Side-chain replacements in a minibinder against an HTH dtxR-type domain-containing protein

The target is an HTH dtxR-type domain-containing protein from Bacillota.

Target sequence: MKLHASGEDYLEAILVLKKKLDMVRSVDVARHMGVSKPSVCVAVNTLKDGGFLTMDEDHLLHLTDVGREVAEKIYERHCFFTEQLIAAGVDPETAEVDACRIEHVISNESFERLKEAAFRNQESEISALSKAIKDKPIE

Starting binder sequence: SPPPGMSTIRRRIYKIELYMAMQPVMREILAIKHVLENDPSLSKRGRRMLEERAMRLIGELERLKAML

The predicted pose of the binder on its target:
């Protein structure tokens, strides 16, 4: 069962589809999200009116700069939480579903603090590896 | 650092894209680290090849970080 999408989910879907397809239409979004085409049409019109996307004469969807920023923010949260959940031992399908739930409800402060901590921990491990490799005597 | 004259919105997108580009690089480095630490069947040649790949990826990571 697919969760009902918010405006942010539609922008993220268009961003992801643009990476896979050069030409993105409302039918592609509907298929990707598992929602009806009438629902997509309503969401697209709302997002057009808000300045987040445009539709050209060939009915292709394009993100505006503002729409792209929103889409990438949500996509970043999705990728981060999916990765963190998998690293913690959650199966990938469950991690994907739970990441989708978290990405809309987490405060920006909490997300930024978690991201910074995870990044710092990864950098520490990478720095230790680099030093270990560089300090090895030539054999 | 982002190019001079870039709008506030474009600076945010630029940094997000850089951080997202860094994630798969960091993940591969850490996967190599895991193999180097835990694979008892790893030959000397195999270890050297993984170490060389890790150092190349670390170099790419440092290049991306310099663009921030």
């Amino acid at each position: 069962m697919k969760l009902h999408a918010s405006g942010e989910d539609y922008l993220e879907a268009i961003l992801v589809l643009k990476k896979k397809l050069d030409m993105v239409r409302s039918v592609d979004v509907a298929r990707h999200m598992g929602v009806s085409k009438p629902s997509v049409c309503v969401a697209v019109n709302t997002l057009k009116d808000g300045g987040f996307l445009t539709m050209d004469e060939d009915h292709l969807l394009h993100l505006t700069d503002v729409g792209r920023e929103v889409a990438e923010k949500i996509y970043e949260r999705h990728c981060f939480f999916t990765e963190q959940l998998i690293a913690a031992g959650v199966d990938p399908e469950t991690a994907e579903v739970d990441a989708c739930r978290i990405e809309h409800v987490i405060s920006n402060e909490s997300f930024e603090r978690l991201k910074e901590a995870a990044f710092r921990n990864q950098e520490s491990e990478i720095s230790a590896l680099s030093k270990a490799i560089k300090d090895k005597p030539i054999e | 650092s982002p190019p001079p004259g870039m709008s506030t919105i474009r600076r945010r997108i630029y940094k997000i894209e850089l951080y997202m580009a860094m994630q798969p690089v960091m993940r591969e480095i850490l996967a190599i680290k895991h193999v180097l630490e835990n694979d008892p069947s790893l030959s000397k040649r195999g270890r050297r090849m993984l170490e060389e790949r890790a150092m190349r990826l670390i170099g790419e990571l440092e290049r991306l970080k310099a663009m921030l």

All structures and binding outcomes here are computational predictions, not measurements.

The first variant carries I29K/K33R/E51D, and its predicted binding is greatly diminished. In the starting design, I29 rests against target I126, while K33 and E51 form salt bridges with target E125 and K136. The variant cannot be placed reliably, so the cause is uncertain, although a charge beside the nonpolar I126 may be costly. The starting design remains the incumbent, the best design so far.

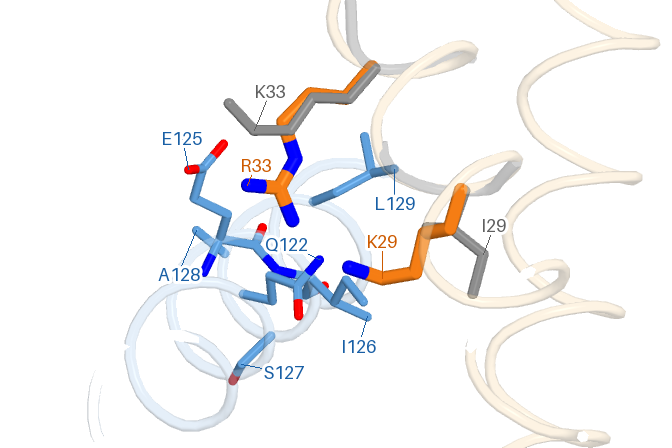
I29K and K33R overlaid on the incumbent's pose near target E125, I126 and L129, with old side chains gray, new ones orange and target residues blue. The close-ups each come from a single predicted structure, whose polar contacts are dashed; the discussion ignores those that don't recur across predictions.

In the modelled complex, the I16K/Q23L/M26S variant binds less favorably than the incumbent. Binder M26 lies against target F119, Q122 and I126, whereas serine only grazes the last two, and K16 retains little of isoleucine's contact with target E76. Position 23 stays marginal. Lost packing is a plausible cause.

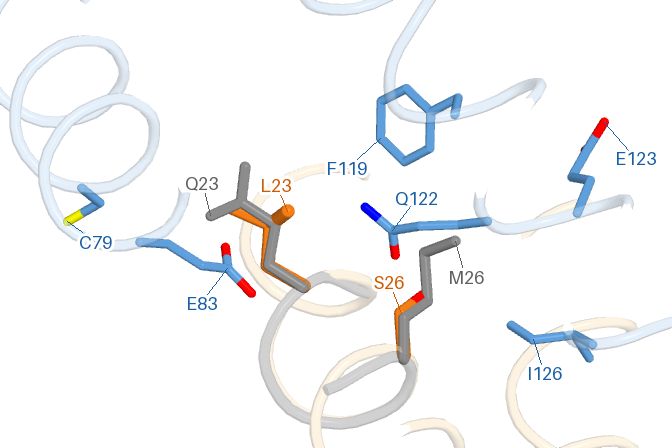
M26S and Q23L with target E83, F119, Q122 and I126.

The E17D/L36W variant probably binds about as well as the incumbent and is not adopted. Neither acid at binder position 17 makes a lasting contact. Tryptophan covers target L129, A132 and I133, and binder M26 gains target E123, but these additions bring no evident benefit.

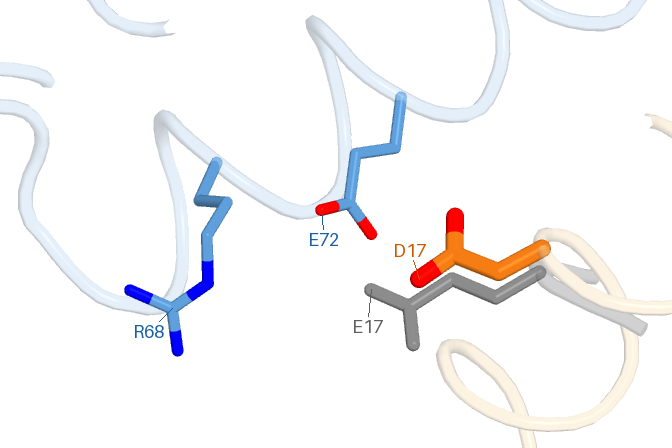
E17D with target R68 and E72.

Predicted affinity for the R27K/I29F/I58L variant falls sharply. In the incumbent, R27 pairs with target E83, and both isoleucines meet target I126. Reshaping two side chains around one residue may spoil the fit, but no dependable model of the complex is available to confirm this.

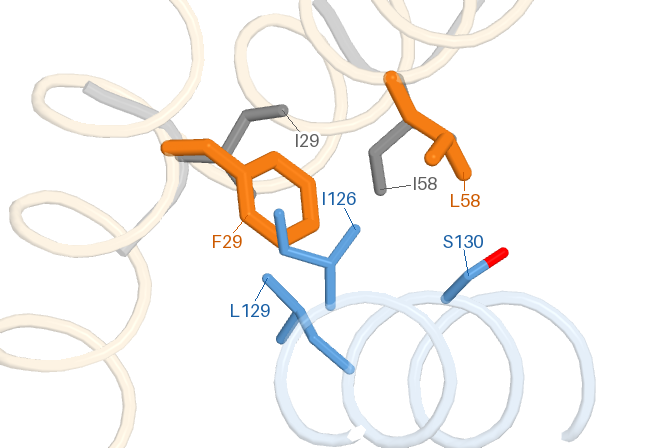
I58L and I29F overlaid on the incumbent's pose near target I126, L129 and S130.

Between the incumbent and the I9K/A54E variant, the better predicted binder is the incumbent, by far. Its I9 brushes target D65, and its A54 brushes target L129 and I133. A glutamate may be unwelcome beside those hydrophobic residues, though the variant's placement is too uncertain to tell.

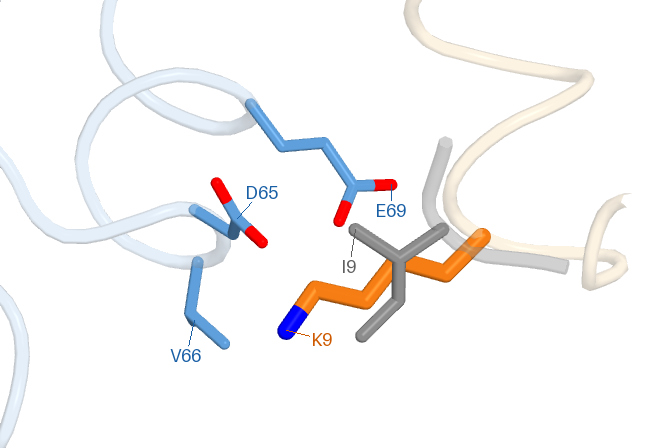
I9K overlaid on the incumbent's pose near target D65, V66 and E69.

With R27K/L30I, the computed hold on the target is neither tighter nor looser, and the incumbent stays. Lysine reaches target E83 without the salt bridge, and I30 keeps target Q122 and E125 but loses I126. New contacts from binder I9, I13 and Q23 to target D65, R68 and Q122, respectively, may compensate.

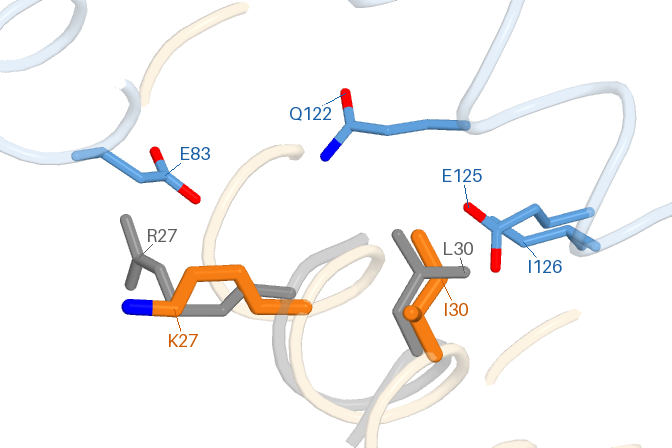
L30I and R27K with target E83, Q122, E125 and I126.

The next variant carries M20W/E51V/I58L, and its predicted binding is diminished. Where M20 skims target Y75, tryptophan settles against C79, T82 and E83. However, V51 forfeits the salt bridge to target K136, L58 loses target I126, and binder M55 leaves target K134. These losses along the second helix may outweigh the gain.

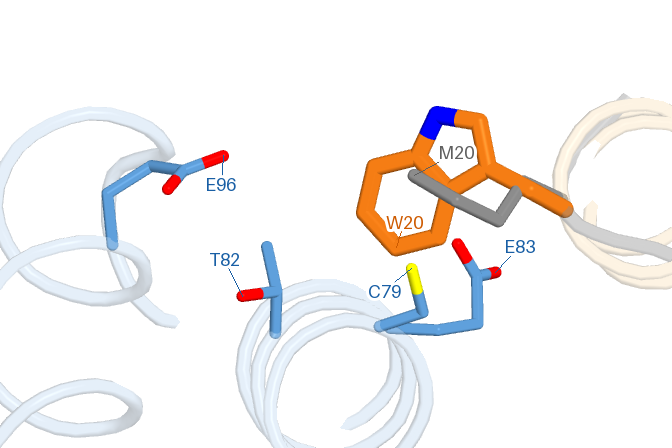
M20W near target C79, T82 and E83, with the old binder overlaid on the new pose.

As modelled, the K33E/L36F/A54I variant binds far less favorably than the incumbent. All three original residues lie by target L129, and K33 also pairs with target E125. Charge reversal could repel E125, and the larger side chains could crowd L129, but no credible pose emerges to test either idea.

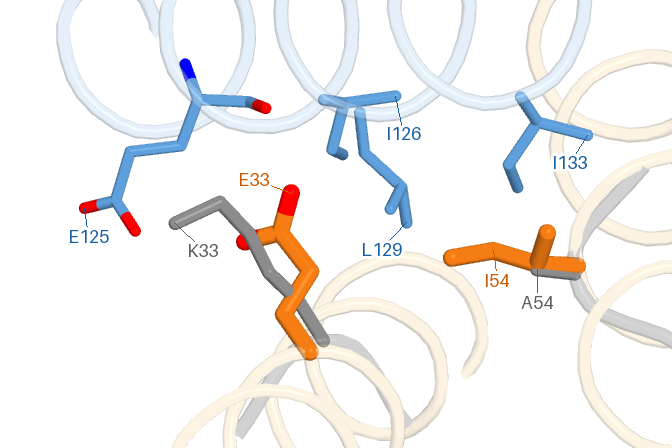
K33E and A54I overlaid on the incumbent's pose near target E125, L129 and I133.

The I13V/L36Y variant probably binds about as well as the incumbent, which is retained. Valine, like isoleucine, only grazes target E72, while tyrosine makes fuller contact with target L129 than leucine does. As with tryptophan, extra aromatic surface at binder position 36 appears to add little.

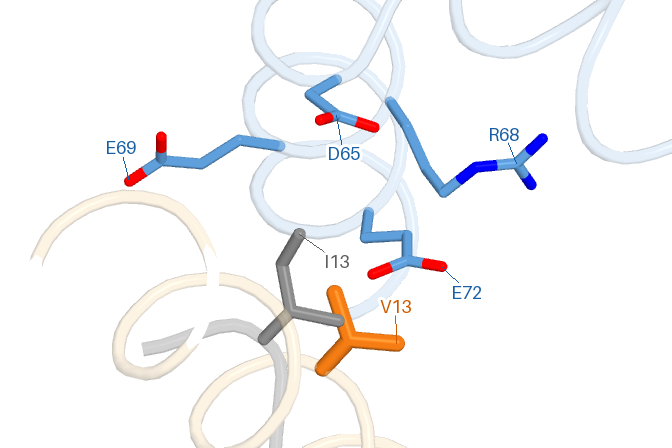
I13V with target D65, R68, E69 and E72.

Predicted affinity for the I16Q/E17Q variant rises. Q16 keeps the contact with target E76 and hydrogen-bonds to the backbone of target E72. Position 17, previously unengaged, also hydrogen-bonds to E72, plausibly because a neutral amide can donate to a carboxylate that glutamate would repel. Binder I9 and R10 gain target D65, and binder I13 gains target R68. Neither replacement can be credited alone, and both pass into the new incumbent.

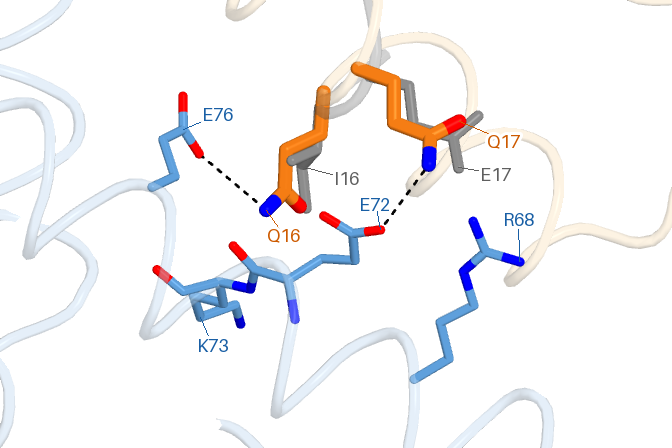
I16Q and E17Q with target R68, E72, K73 and E76.

Of the new incumbent and its K33Y variant, the incumbent is expected to bind better. Lysine offers a positive charge to target E125 and an aliphatic stem to L129. Tyrosine cannot form that salt bridge, and the binder adopts a different pose, with Y33 against target I133, K136 and I138. Its hydrogen bond to the K136 backbone apparently does not repay the loss.

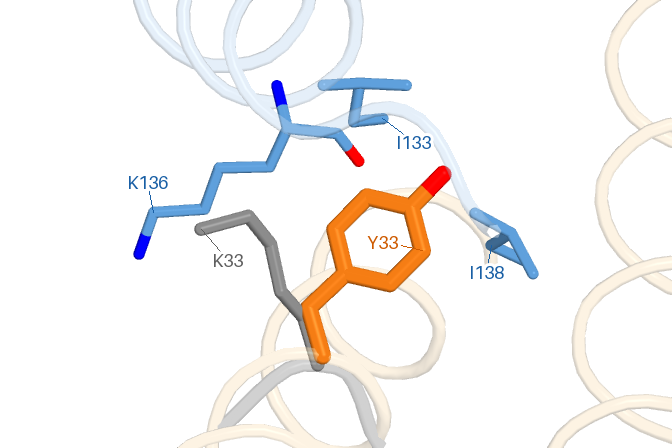
K33Y near target I133, K136 and I138, with the old binder overlaid on the new pose.

With Y19M/K33I, the computed hold is much looser. Methionine preserves the contact with target F119, and isoleucine lies against target E125, I126 and L129, but the salt bridge disappears. The pose shifts, drawing binder I9 and R10 away from target D65. This again suggests that K33 helps position the helix, although Y19M may contribute.

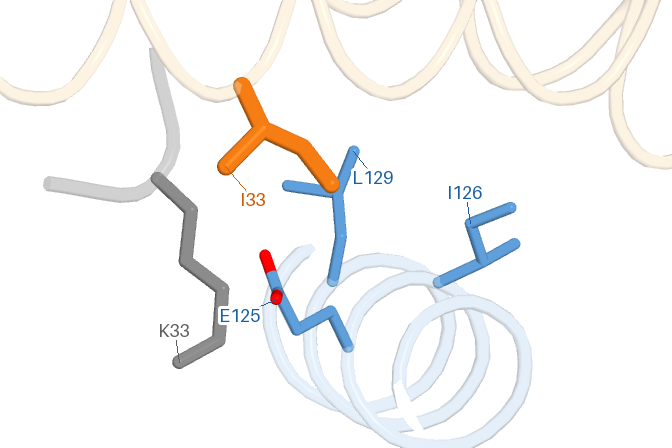
K33I with target E125, I126 and L129.

In the R12F/E51Q variant, predicted binding is diminished. Phenylalanine rests on target E69 and K73, and glutamine on target I133 and I138, but the former salt bridges to target E69 and K136 are both gone. Neutral contact seems a poor substitute for one or both charge pairs.

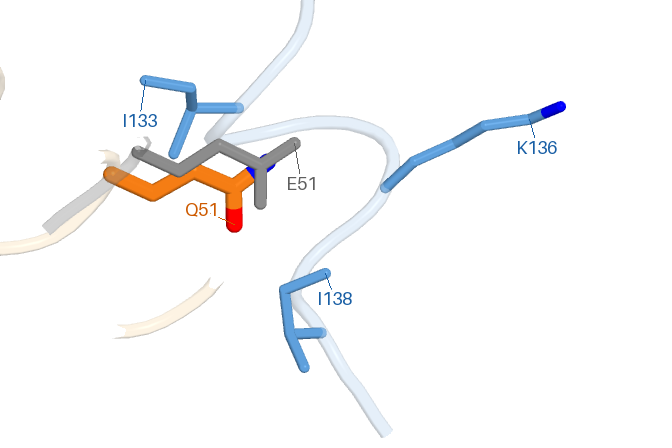
E51Q with target I133, K136 and I138.

In the modelled complex, the Q16I/Y19E/R27P variant binds more favorably than the incumbent and succeeds it. Isoleucine exchanges the backbone hydrogen bond for packing along target E72, K73 and E76. E19 gives up target F119 for a salt bridge with K115, despite the like charge of E76 nearby. Proline loses the bridge to target E83, and binder M20, M22 and L61 also lose contacts. The new charge pair may help, but the contacts do not fully explain the gain.

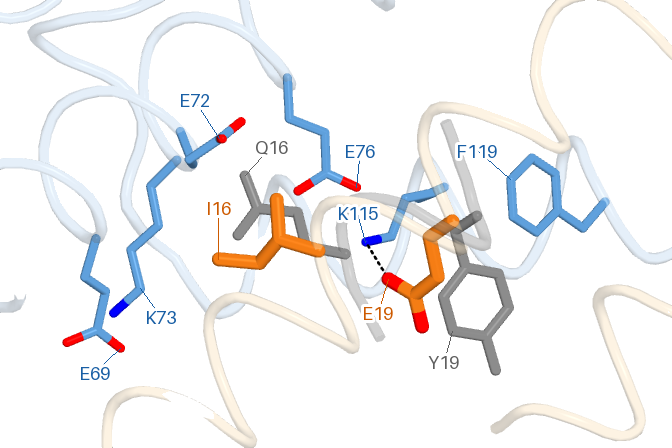
Q16I and Y19E with target E72, K73, E76, K115 and F119.

The I9V/I16V/K65L variant probably binds far worse than this incumbent. The shorter valines lose target V66 and K73, respectively, and L65 trades a salt bridge with target E123 for contact with F119. Binder R12 also comes near the like-charged target K73. Reduced packing and poorer electrostatics may both contribute.

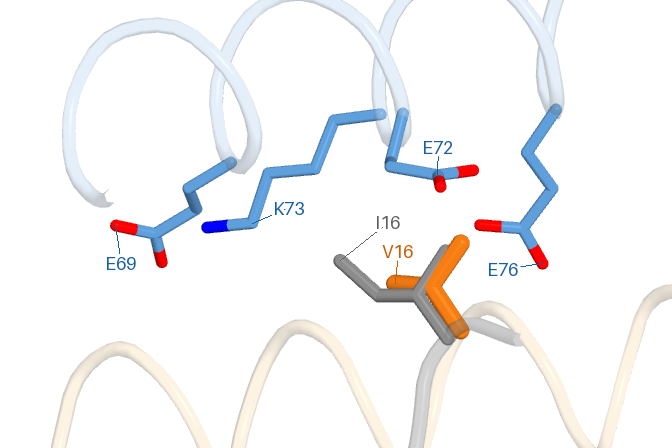
I16V with target E69, E72, K73 and E76.

Predicted affinity for the P27R variant goes up, making it the incumbent. Proline scarcely reaches target Q122, whereas arginine restores the salt bridge with target E83 and should suit a helix better. Binder M20 and M22 regain target C79 and F119, while binder E51 loses its packing against target K136 but keeps their salt bridge.

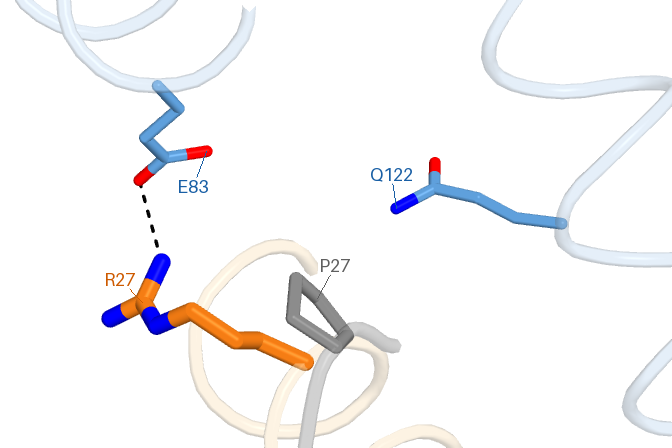
P27R with target E83 and Q122.

This last variant is the best overall. It differs from the starting design only by E17Q/Y19E, yet is predicted to bind far better.

Final binder sequence: SPPPGMSTIRRRIYKIQLEMAMQPVMREILAIKHVLENDPSLSKRGRRMLEERAMRLIGELERLKAML

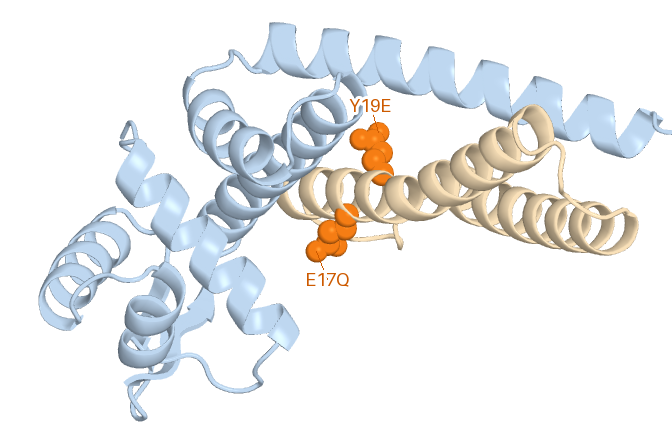
The final complex, with the target pale blue, the binder pale orange and the side chains that differ from the start as orange spheres.

The predictions favor a binder that combines a nonpolar patch with complementary charges. Binder M26, I29, L30 and I58 gather around target I126, with M22 on target F119 and M55 on target I133 and K134. Binder I9, I13, I16 and M20 extend the packing along the target helix from D65 to C79. Aliphatic side chains and methionine suit these positions, though glutamine is also accommodated at 16.

The favored charges are positive at binder positions 10, 12, 27, 33 and 65, facing target D65, E69, E83, E125 and E123, and negative at 19 and 51, facing target K115 and K136. A neutral hydrogen-bond donor suits position 17, opposite target E72. Single replacements support R27 and K33 directly, whereas Q17 and E19 are supported as a pair. The predictions disfavor tyrosine at 33 and proline at 27 and, less certainly, removing the charges at 12, 51 or 65, shortening I9, I16 or M26, or altering I29, A54 or I58. Aromatic bulk at 36 offers no evident advantage.